# Antibody variants against a Fis-like DNA-binding protein

Our target is a putative Fis-like DNA-binding protein from Pseudomonadota: MSGDGNDGIKRELPLRGHAERALEDYLRHLNGHAPADLYNFVIREVEEPLLRVVLKHADGNQSRAAEILGINRATLRRKLREFGINPE

Our starting antibody Fv, numbered sequentially along each chain, is: VH: QVQLVQSGAEVKKPGSSVKVSCKASGGTSDNVPLSWVRQAPGQGLEYLGYIIAFFDIIRYNQKFKGRVTITADKSTSTAYMELSSLRSEDTAVYYCARNGLEYSRNINLPYWGQGTMVTVSS VL: DVVMTQSPLSLPVTLGQPASISCRSSQSLLDDNGNNLLYWFQQRPGQSPRRLIYKASNRTSGVPDRFSGSGSGTDFTLKISRVEAEDVGVYYCMQSLYRPPTFGQGTKLEIK

The two are predicted to dock like this:
Amino acid sequence: MSGDGNDGIKRELPLRGHAERALEDYLRHLNGHAPADLYNFVIREVEEPLLRVVLKHADGNQSRAAEILGINRATLRRKLREFGINPE
Amino acid sequence: QVQLVQSGAEVKKPGSSVKVSCKASGGTSDNVPLSWVRQAPGQGLEYLGYIIAFFDIIRYNQKFKGRVTITADKSTSTAYMELSSLRSEDTAVYYCARNGLEYSRNINLPYWGQGTMVTVSS
Amino acid sequence: DVVMTQSPLSLPVTLGQPASISCRSSQSLLDDNGNNLLYWFQQRPGQSPRRLIYKASNRTSGVPDRFSGSGSGTDFTLKISRVEAEDVGVYYCMQSLYRPPTFGQGTKLEIK
Repeated sequence: MSGDGNDGIKRELPLRGHAERALEDYLRHLNGHAPADLYNFVIREVEEPLLRVVLKHADGNQSRAAEILGINRATLRRKLREFGINPE
Repeated sequence: QVQLVQSGAEVKKPGSSVKVSCKASGGTSDNVPLSWVRQAPGQGLEYLGYIIAFFDIIRYNQKFKGRVTITADKSTSTAYMELSSLRSEDTAVYYCARNGLEYSRNINLPYWGQGTMVTVSS
Repeated sequence: DVVMTQSPLSLPVTLGQPASISCRSSQSLLDDNGNNLLYWFQQRPGQSPRRLIYKASNRTSGVPDRFSGSGSGTDFTLKISRVEAEDVGVYYCMQSLYRPPTFGQGTKLEIK
């Protein structure tokens, strides 16, 4: 299917569209201030809900959550501690 | 220059609620964390939570989840912290504090309000 | 929660002499970008806290250069090269790598 059928109507994009809109609004509201540490801010704000949702999907099983996320368990455990998710 | 001005002292009975305000001025930015921190008399500092009003992001210290509510009114550049079910151990000075413009979600707090004394007594 | 342990808790110092305050974290505060997310605050009597040092070793604007921070990982130090009368107060370290941010117990600096 070509994009011709959607030329007059934009679909709401899933994750990237929401992120792009939020970032454009954020940069517009800087009022001349230089942005700093934006990369870490954005990455961590997406990362936190990702970890919460996947851990809930895995019924709290960190080994299964790590498998789903494609990261090792030690990395997942450290990230969960940083966010205060399921503190053990 | 950033200024954070808080509401005045409050005396409350156990079981009631208190709502403290924090108005930002002088180069306001609602896209950095505004935090609440308390200090009981003669004690150290204890972190309660933060809000980033621009993104509607609110995070609480789990110790206080269910009792603390943090909100903001972007039109007035004012943040609020409400603590419910007050007990005598909630007697403290409550501070608002804001992150610097180095946009990090990690709390770094160069700007502090003057503090609001909340006394909980029978 | 990450436990922050300060030493000493009481620090009487002769005016003009150096002072050193230790802060130990129960977890490494080194993030993935090589930053130590450790902060120092000063609270003068009757005042709000004031940030002195951010990310272990960087002075906040307006803080005199007699204040310096050092350390990495779990062990951090705040130094005052020559204590002045206005330095009286309580000093706190804070970590913000792990939620929630947590503070040390405080070090009360007094002039003897």

All the structures and binding outcomes here are computed predictions rather than measurements.

1. We begin with heavy-chain Ile57 to Ala, in CDR-H2. The starting design, our first template, has no reliable placement on the target, so we cannot say what the isoleucine touches. Variant and template are predicted to bind about equally. The variant's placement is also uncertain, so we learn little about this position and keep the template.

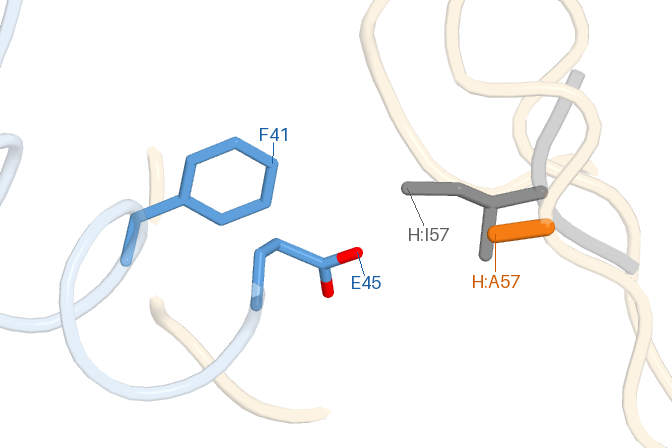
Heavy-chain Ile57 to Ala, with the old side chain gray, the new one orange, and target Phe41 and Glu45 blue. Here and below, any dashes link polar atoms that lie close in one sampled model; the discussion ignores those that don't recur across predictions.

2. Next is light-chain Arg99 to Phe, in CDR-L3, where the arginine's partners are likewise unknown. This replacement is predicted to be detrimental to binding. The variant has no settled position either, so contacts cannot explain the result, though the lost positive charge may matter. Arginine stays.

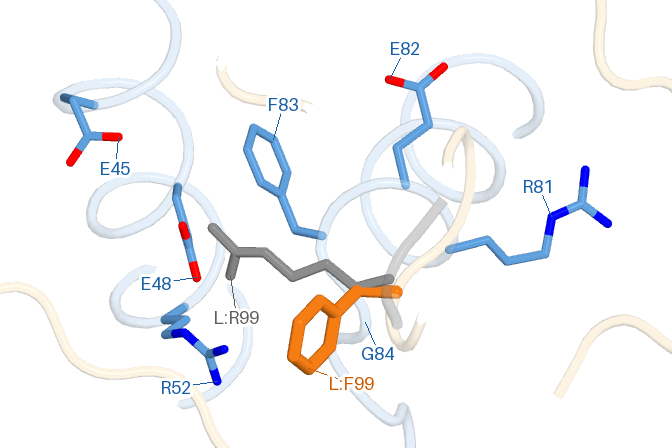
Light-chain Arg99 to Phe, with target residues including Glu48, Arg52, Glu82 and Phe83.

3. In CDR-H3, heavy-chain Glu102 to Lys reverses a charge whose surroundings we cannot assign. In the prediction, this seems neutral for binding. The lysine rests against target Ala36, which has no charge to favor either sign. We keep the glutamate.

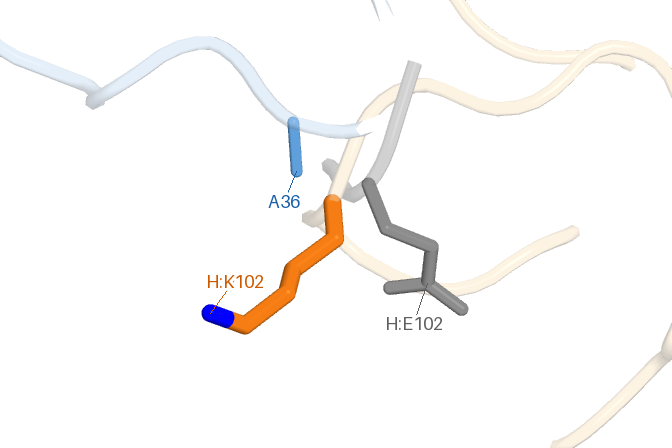
Heavy-chain Glu102 to Lys, with target Ala36.

4. Now take heavy-chain Asn31 to Ala, in CDR-H1, again with no dependable view of the old contacts. The variant's predicted affinity increases. The alanine lies against target Tyr26 and hydrogen-bonds to it through its own backbone. A small nonpolar side chain probably fits beside that ring more easily than a polar amide does. This variant becomes the template.

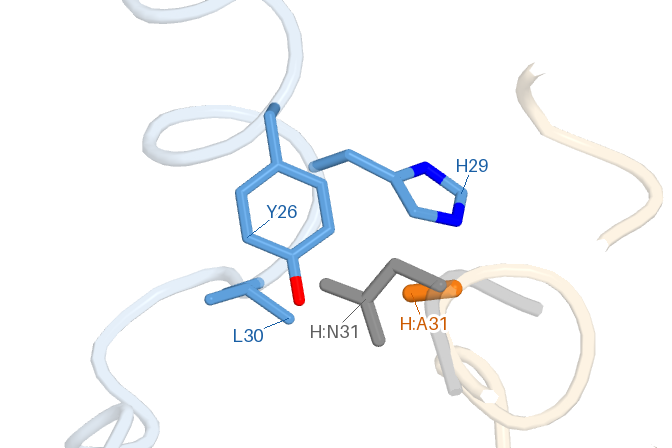
Heavy-chain Asn31 to Ala, with target Tyr26, His29 and Leu30.

5. Heavy-chain Ser104 to Ile replaces a CDR-H3 residue that only grazes target Phe41. In the modelled complex, this appears highly favorable to binding. The isoleucine nestles among target Tyr26, Pro35, Leu38 and Phe41, and its backbone hydrogen-bonds to target Asp37. It likely fills a hydrophobic patch that serine is too small and polar to cover. Elsewhere, heavy-chain Ile57 meets target Phe41, heavy-chain Arg59 forms a salt bridge with target Glu45, and the backbones of heavy-chain Glu102 and target Ala36 share a hydrogen bond, while heavy-chain Thr28 leaves target Leu30. We carry this replacement forward.

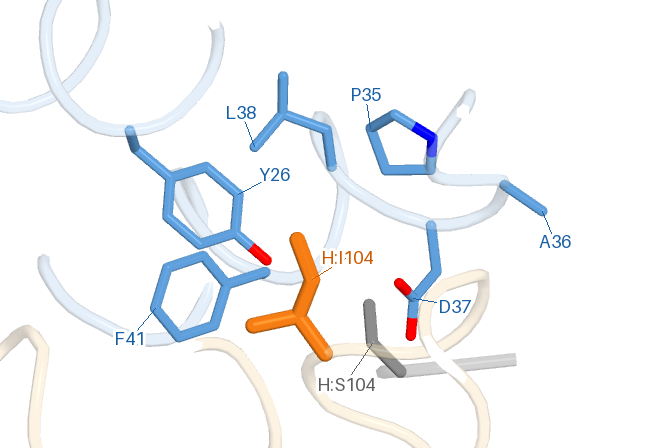
Heavy-chain Ser104 to Ile, with target Tyr26, Pro35, Ala36, Asp37, Leu38 and Phe41.

6. Heavy-chain Glu102 to Val alters the residue making that backbone bond to target Ala36. With valine in place, the antibody is expected to bind worse. The bond survives, and valine adds packing against target Pro35 and Ala36. Heavy-chain Ile52 reaches target Phe41, but heavy-chain Ile104 loses target Pro35. Perhaps a side chain that branches so close to the backbone disturbs how the loop sits. The template is unchanged.

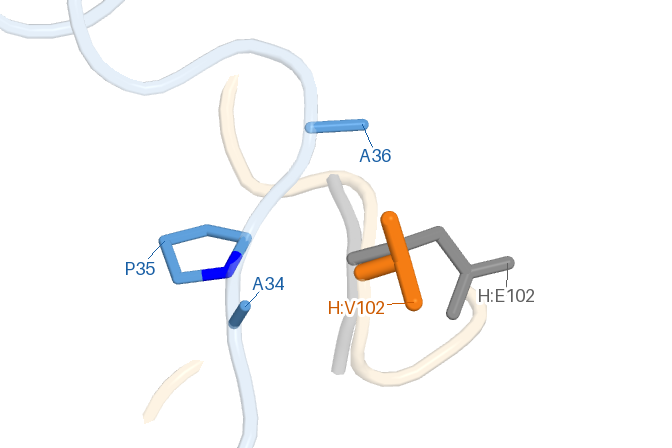
Heavy-chain Glu102 to Val, with target Ala34, Pro35 and Ala36.

7. Back in CDR-H1, heavy-chain Thr28 to Ser trims a residue that just brushes target His29. Against the template, predicted binding comes out about the same. The serine hydrogen-bonds to that histidine's backbone, which may simply replace a bond to water. We keep threonine.

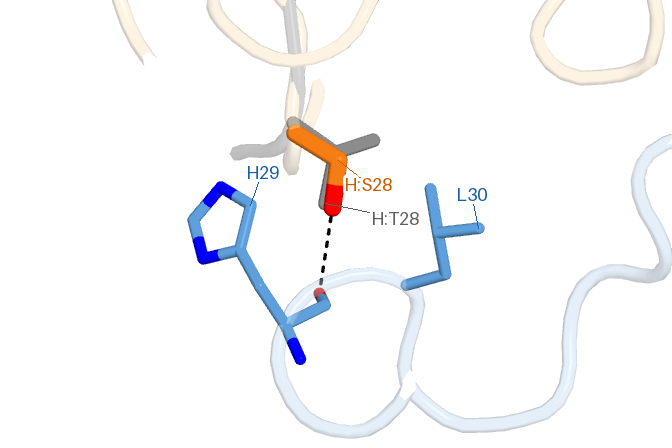
Heavy-chain Thr28 to Ser, with target His29 and Leu30.

8. Heavy-chain Ile57 to His changes a side chain that now lies against target Phe41 and Glu45. Here the computed effect on binding is detrimental. Histidine hydrogen-bonds to the glutamate but gives up the packing, although heavy-chain Ile52 picks up target Phe41. Nonpolar contact seems more useful at this spot, and alanine may have been tolerated earlier because that template had no settled interface. Isoleucine stays.

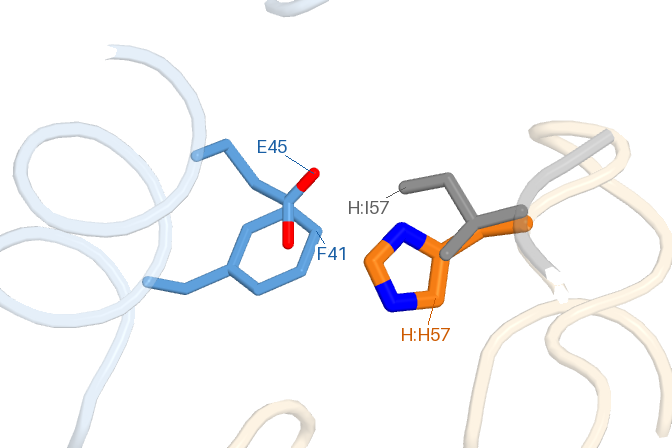
Heavy-chain Ile57 to His, with target Phe41 and Glu45.

9. Consider heavy-chain Arg105 to Ser, in CDR-H3. The arginine contacts target Asn40, Phe41 and the positively charged Arg44, and its backbone hydrogen-bonds to target Asp37. The prediction suggests that this replacement helps binding greatly. Serine keeps the backbone bond and the packing against target Asn40 and Phe41, and adds hydrogen bonds to target Asp37 and Asn40. The likely benefit is relief from charge repulsion, together with a closer polar fit. Around it, heavy-chain Thr28 and Leu101 gain target Leu30, and heavy-chain Ile52 gains target Phe41. In exchange, heavy-chain Tyr103, Ile104 and Asn106 lose contacts with target Ala36, Leu38 and Asp37, respectively. This is our new template.

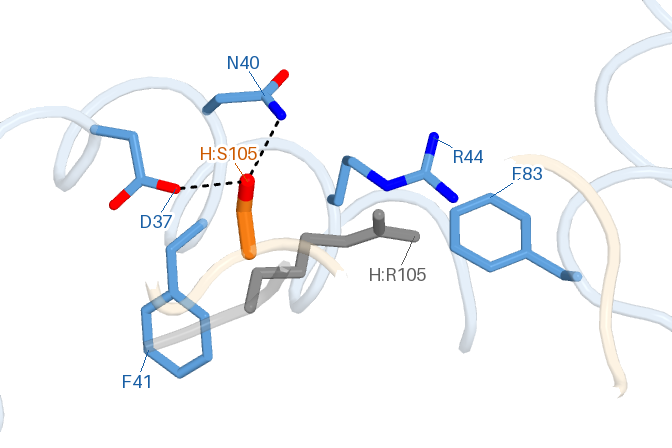
Heavy-chain Arg105 to Ser, with target Asp37, Asn40, Phe41, Arg44 and Phe83.

10. Heavy-chain Tyr50 to Asp swaps out a CDR-H2 ring that hardly reaches target Glu45. Predicted affinity is roughly maintained. The aspartate finds no consistent partner on the target, which suggests that this position contributes little directly. We retain tyrosine.

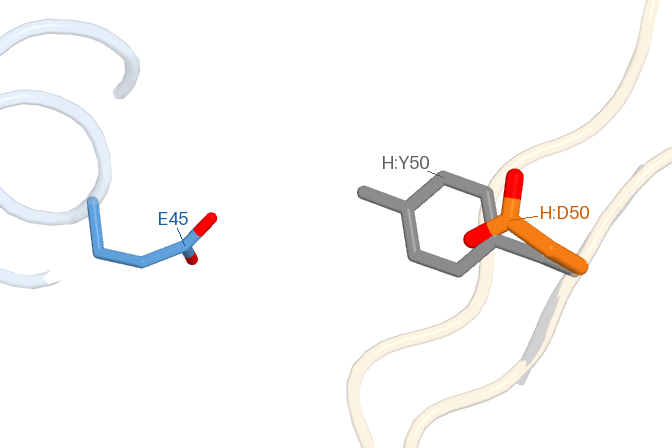
Heavy-chain Tyr50 to Asp, with target Glu45.

11. Heavy-chain Glu102 to Tyr puts a ring on the residue whose backbone bonds to target Ala36. Placed in the template, it seems inconsequential for modelled binding. Tyrosine preserves the bond and leans on that alanine. Heavy-chain Ser105 trades a hydrogen bond to target Asp37 for packing, and heavy-chain Leu101 loses target Ala34, so gains and losses may cancel. Glutamate stays.

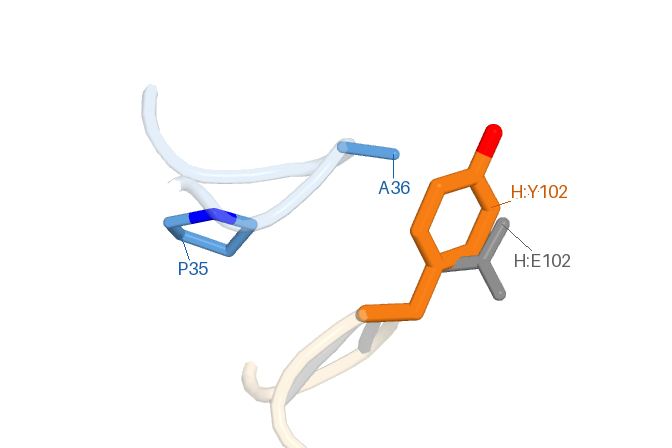
Heavy-chain Glu102 to Tyr, with target Pro35 and Ala36.

12. Heavy-chain Asn106 to Ser shortens a CDR-H3 residue in glancing contact with target Asn40 and Arg44. With serine there, the antibody is expected to bind about as well. Serine makes no lasting contact with the target, and there is probably little to lose here. The template stands.

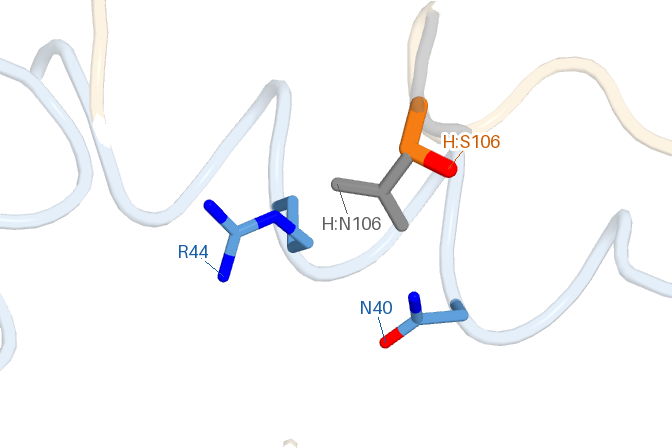
Heavy-chain Asn106 to Ser, with target Asn40 and Arg44.

13. We turn to light-chain Arg99 to Tyr. In this template, the arginine forms a salt bridge with target Glu48, sits near the like charge of target Arg52, rests against target Phe83, and bonds backbone to backbone with target Glu82. The variant is predicted to bind more weakly than the template. Tyrosine keeps the packing and backbone bond but loses the salt bridge. The bridges from heavy-chain Arg59 to target Glu45 and from light-chain Asp32 to target Lys79 also go. Heavy-chain Arg59 now lies near target Arg52 and hydrogen-bonds to the backbone of target Phe83. Since phenylalanine also fares worse at light-chain position 99, the positive charge likely supports this network. We keep arginine.

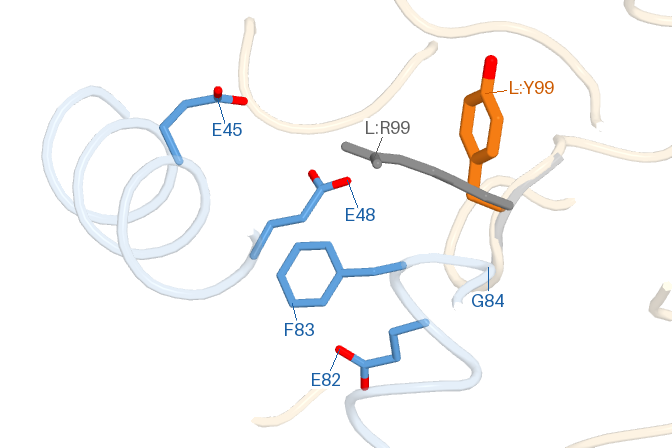
Light-chain Arg99 to Tyr, with target Glu45, Glu48, Glu82, Phe83 and Gly84.

14. Heavy-chain Phe54 to Leu changes a CDR-H2 residue lying across target Asp25, Tyr26 and His29. Applied to this antibody, the replacement is predicted to impair binding. Leucine still meets target Tyr26 and His29 but no longer reaches Asp25. The broad, flat ring probably covers this helix surface better, and it stays in the template.

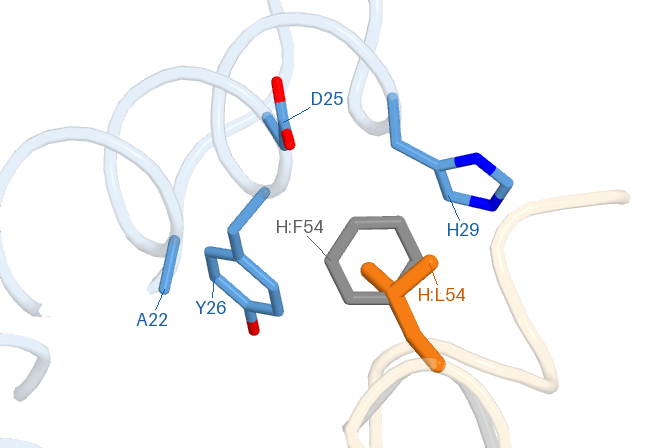
Heavy-chain Phe54 to Leu, with target Ala22, Asp25, Tyr26 and His29.

15. Heavy-chain Glu102 to Gln removes the charge from the backbone partner of target Ala36. In the prediction, this looks neutral for binding. The backbone bond persists, though heavy-chain Ser105 loses a hydrogen bond to target Asp37. Together with lysine and tyrosine, glutamine suggests that the negative charge is dispensable. We leave the template as it is.

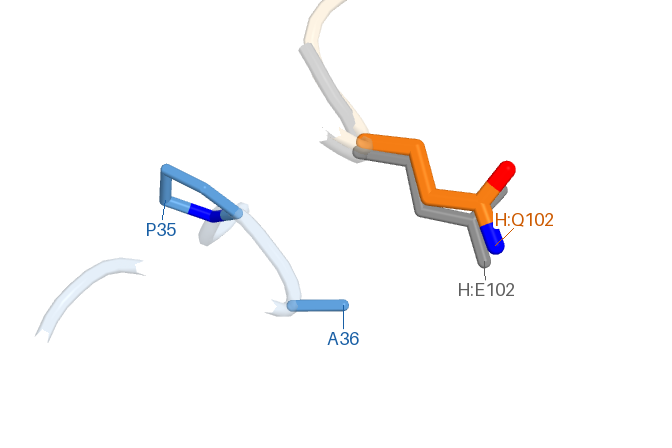
Heavy-chain Glu102 to Gln, with target Pro35 and Ala36.

The best design overall combines three heavy-chain replacements: Asn31 to Ala, Ser104 to Ile and Arg105 to Ser. It is predicted to bind far better than the start, with a confidently modelled interface.

Its sequence is: VH: QVQLVQSGAEVKKPGSSVKVSCKASGGTSDAVPLSWVRQAPGQGLEYLGYIIAFFDIIRYNQKFKGRVTITADKSTSTAYMELSSLRSEDTAVYYCARNGLEYISNINLPYWGQGTMVTVSS VL: DVVMTQSPLSLPVTLGQPASISCRSSQSLLDDNGNNLLYWFQQRPGQSPRRLIYKASNRTSGVPDRFSGSGSGTDFTLKISRVEAEDVGVYYCMQSLYRPPTFGQGTKLEIK

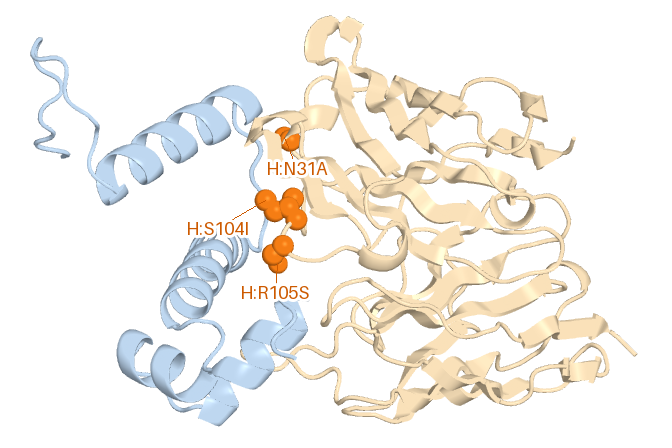
The whole final complex, with the target pale blue, the antibody pale orange, and side chains that differ from the start as orange spheres.

So what does this target want from a binder? The predictions favor nonpolar cover for target Tyr26, Leu30, Pro35 and Phe41. On the heavy chain, that means a substantial hydrophobic side chain at 104, a small one at 31, an aromatic ring at 54 and isoleucine rather than histidine at 57. Heavy-chain Ile52, Phe55 and Leu101 also cover this surface, though no variant tests them.

Along target Ala36 and Asp37, the predictions favor backbone hydrogen bonds from CDR-H3, with a small polar residue at heavy-chain 105 reaching target Asp37 and Asn40. They also favor matched charges: light-chain Arg99 opposite target Glu48, apparently supported by heavy-chain Arg59 at target Glu45 and Glu48, and by light-chain Asp32 at target Arg78 and Lys79.

Heavy-chain positions 28, 50 and 106 tolerate the replacements tried, and 102 accepts several quite different side chains. What the predictions advise against is valine at heavy-chain 102, an arginine beside target Arg44, leucine for the ring at heavy-chain 54, and an aromatic residue in place of light-chain Arg99.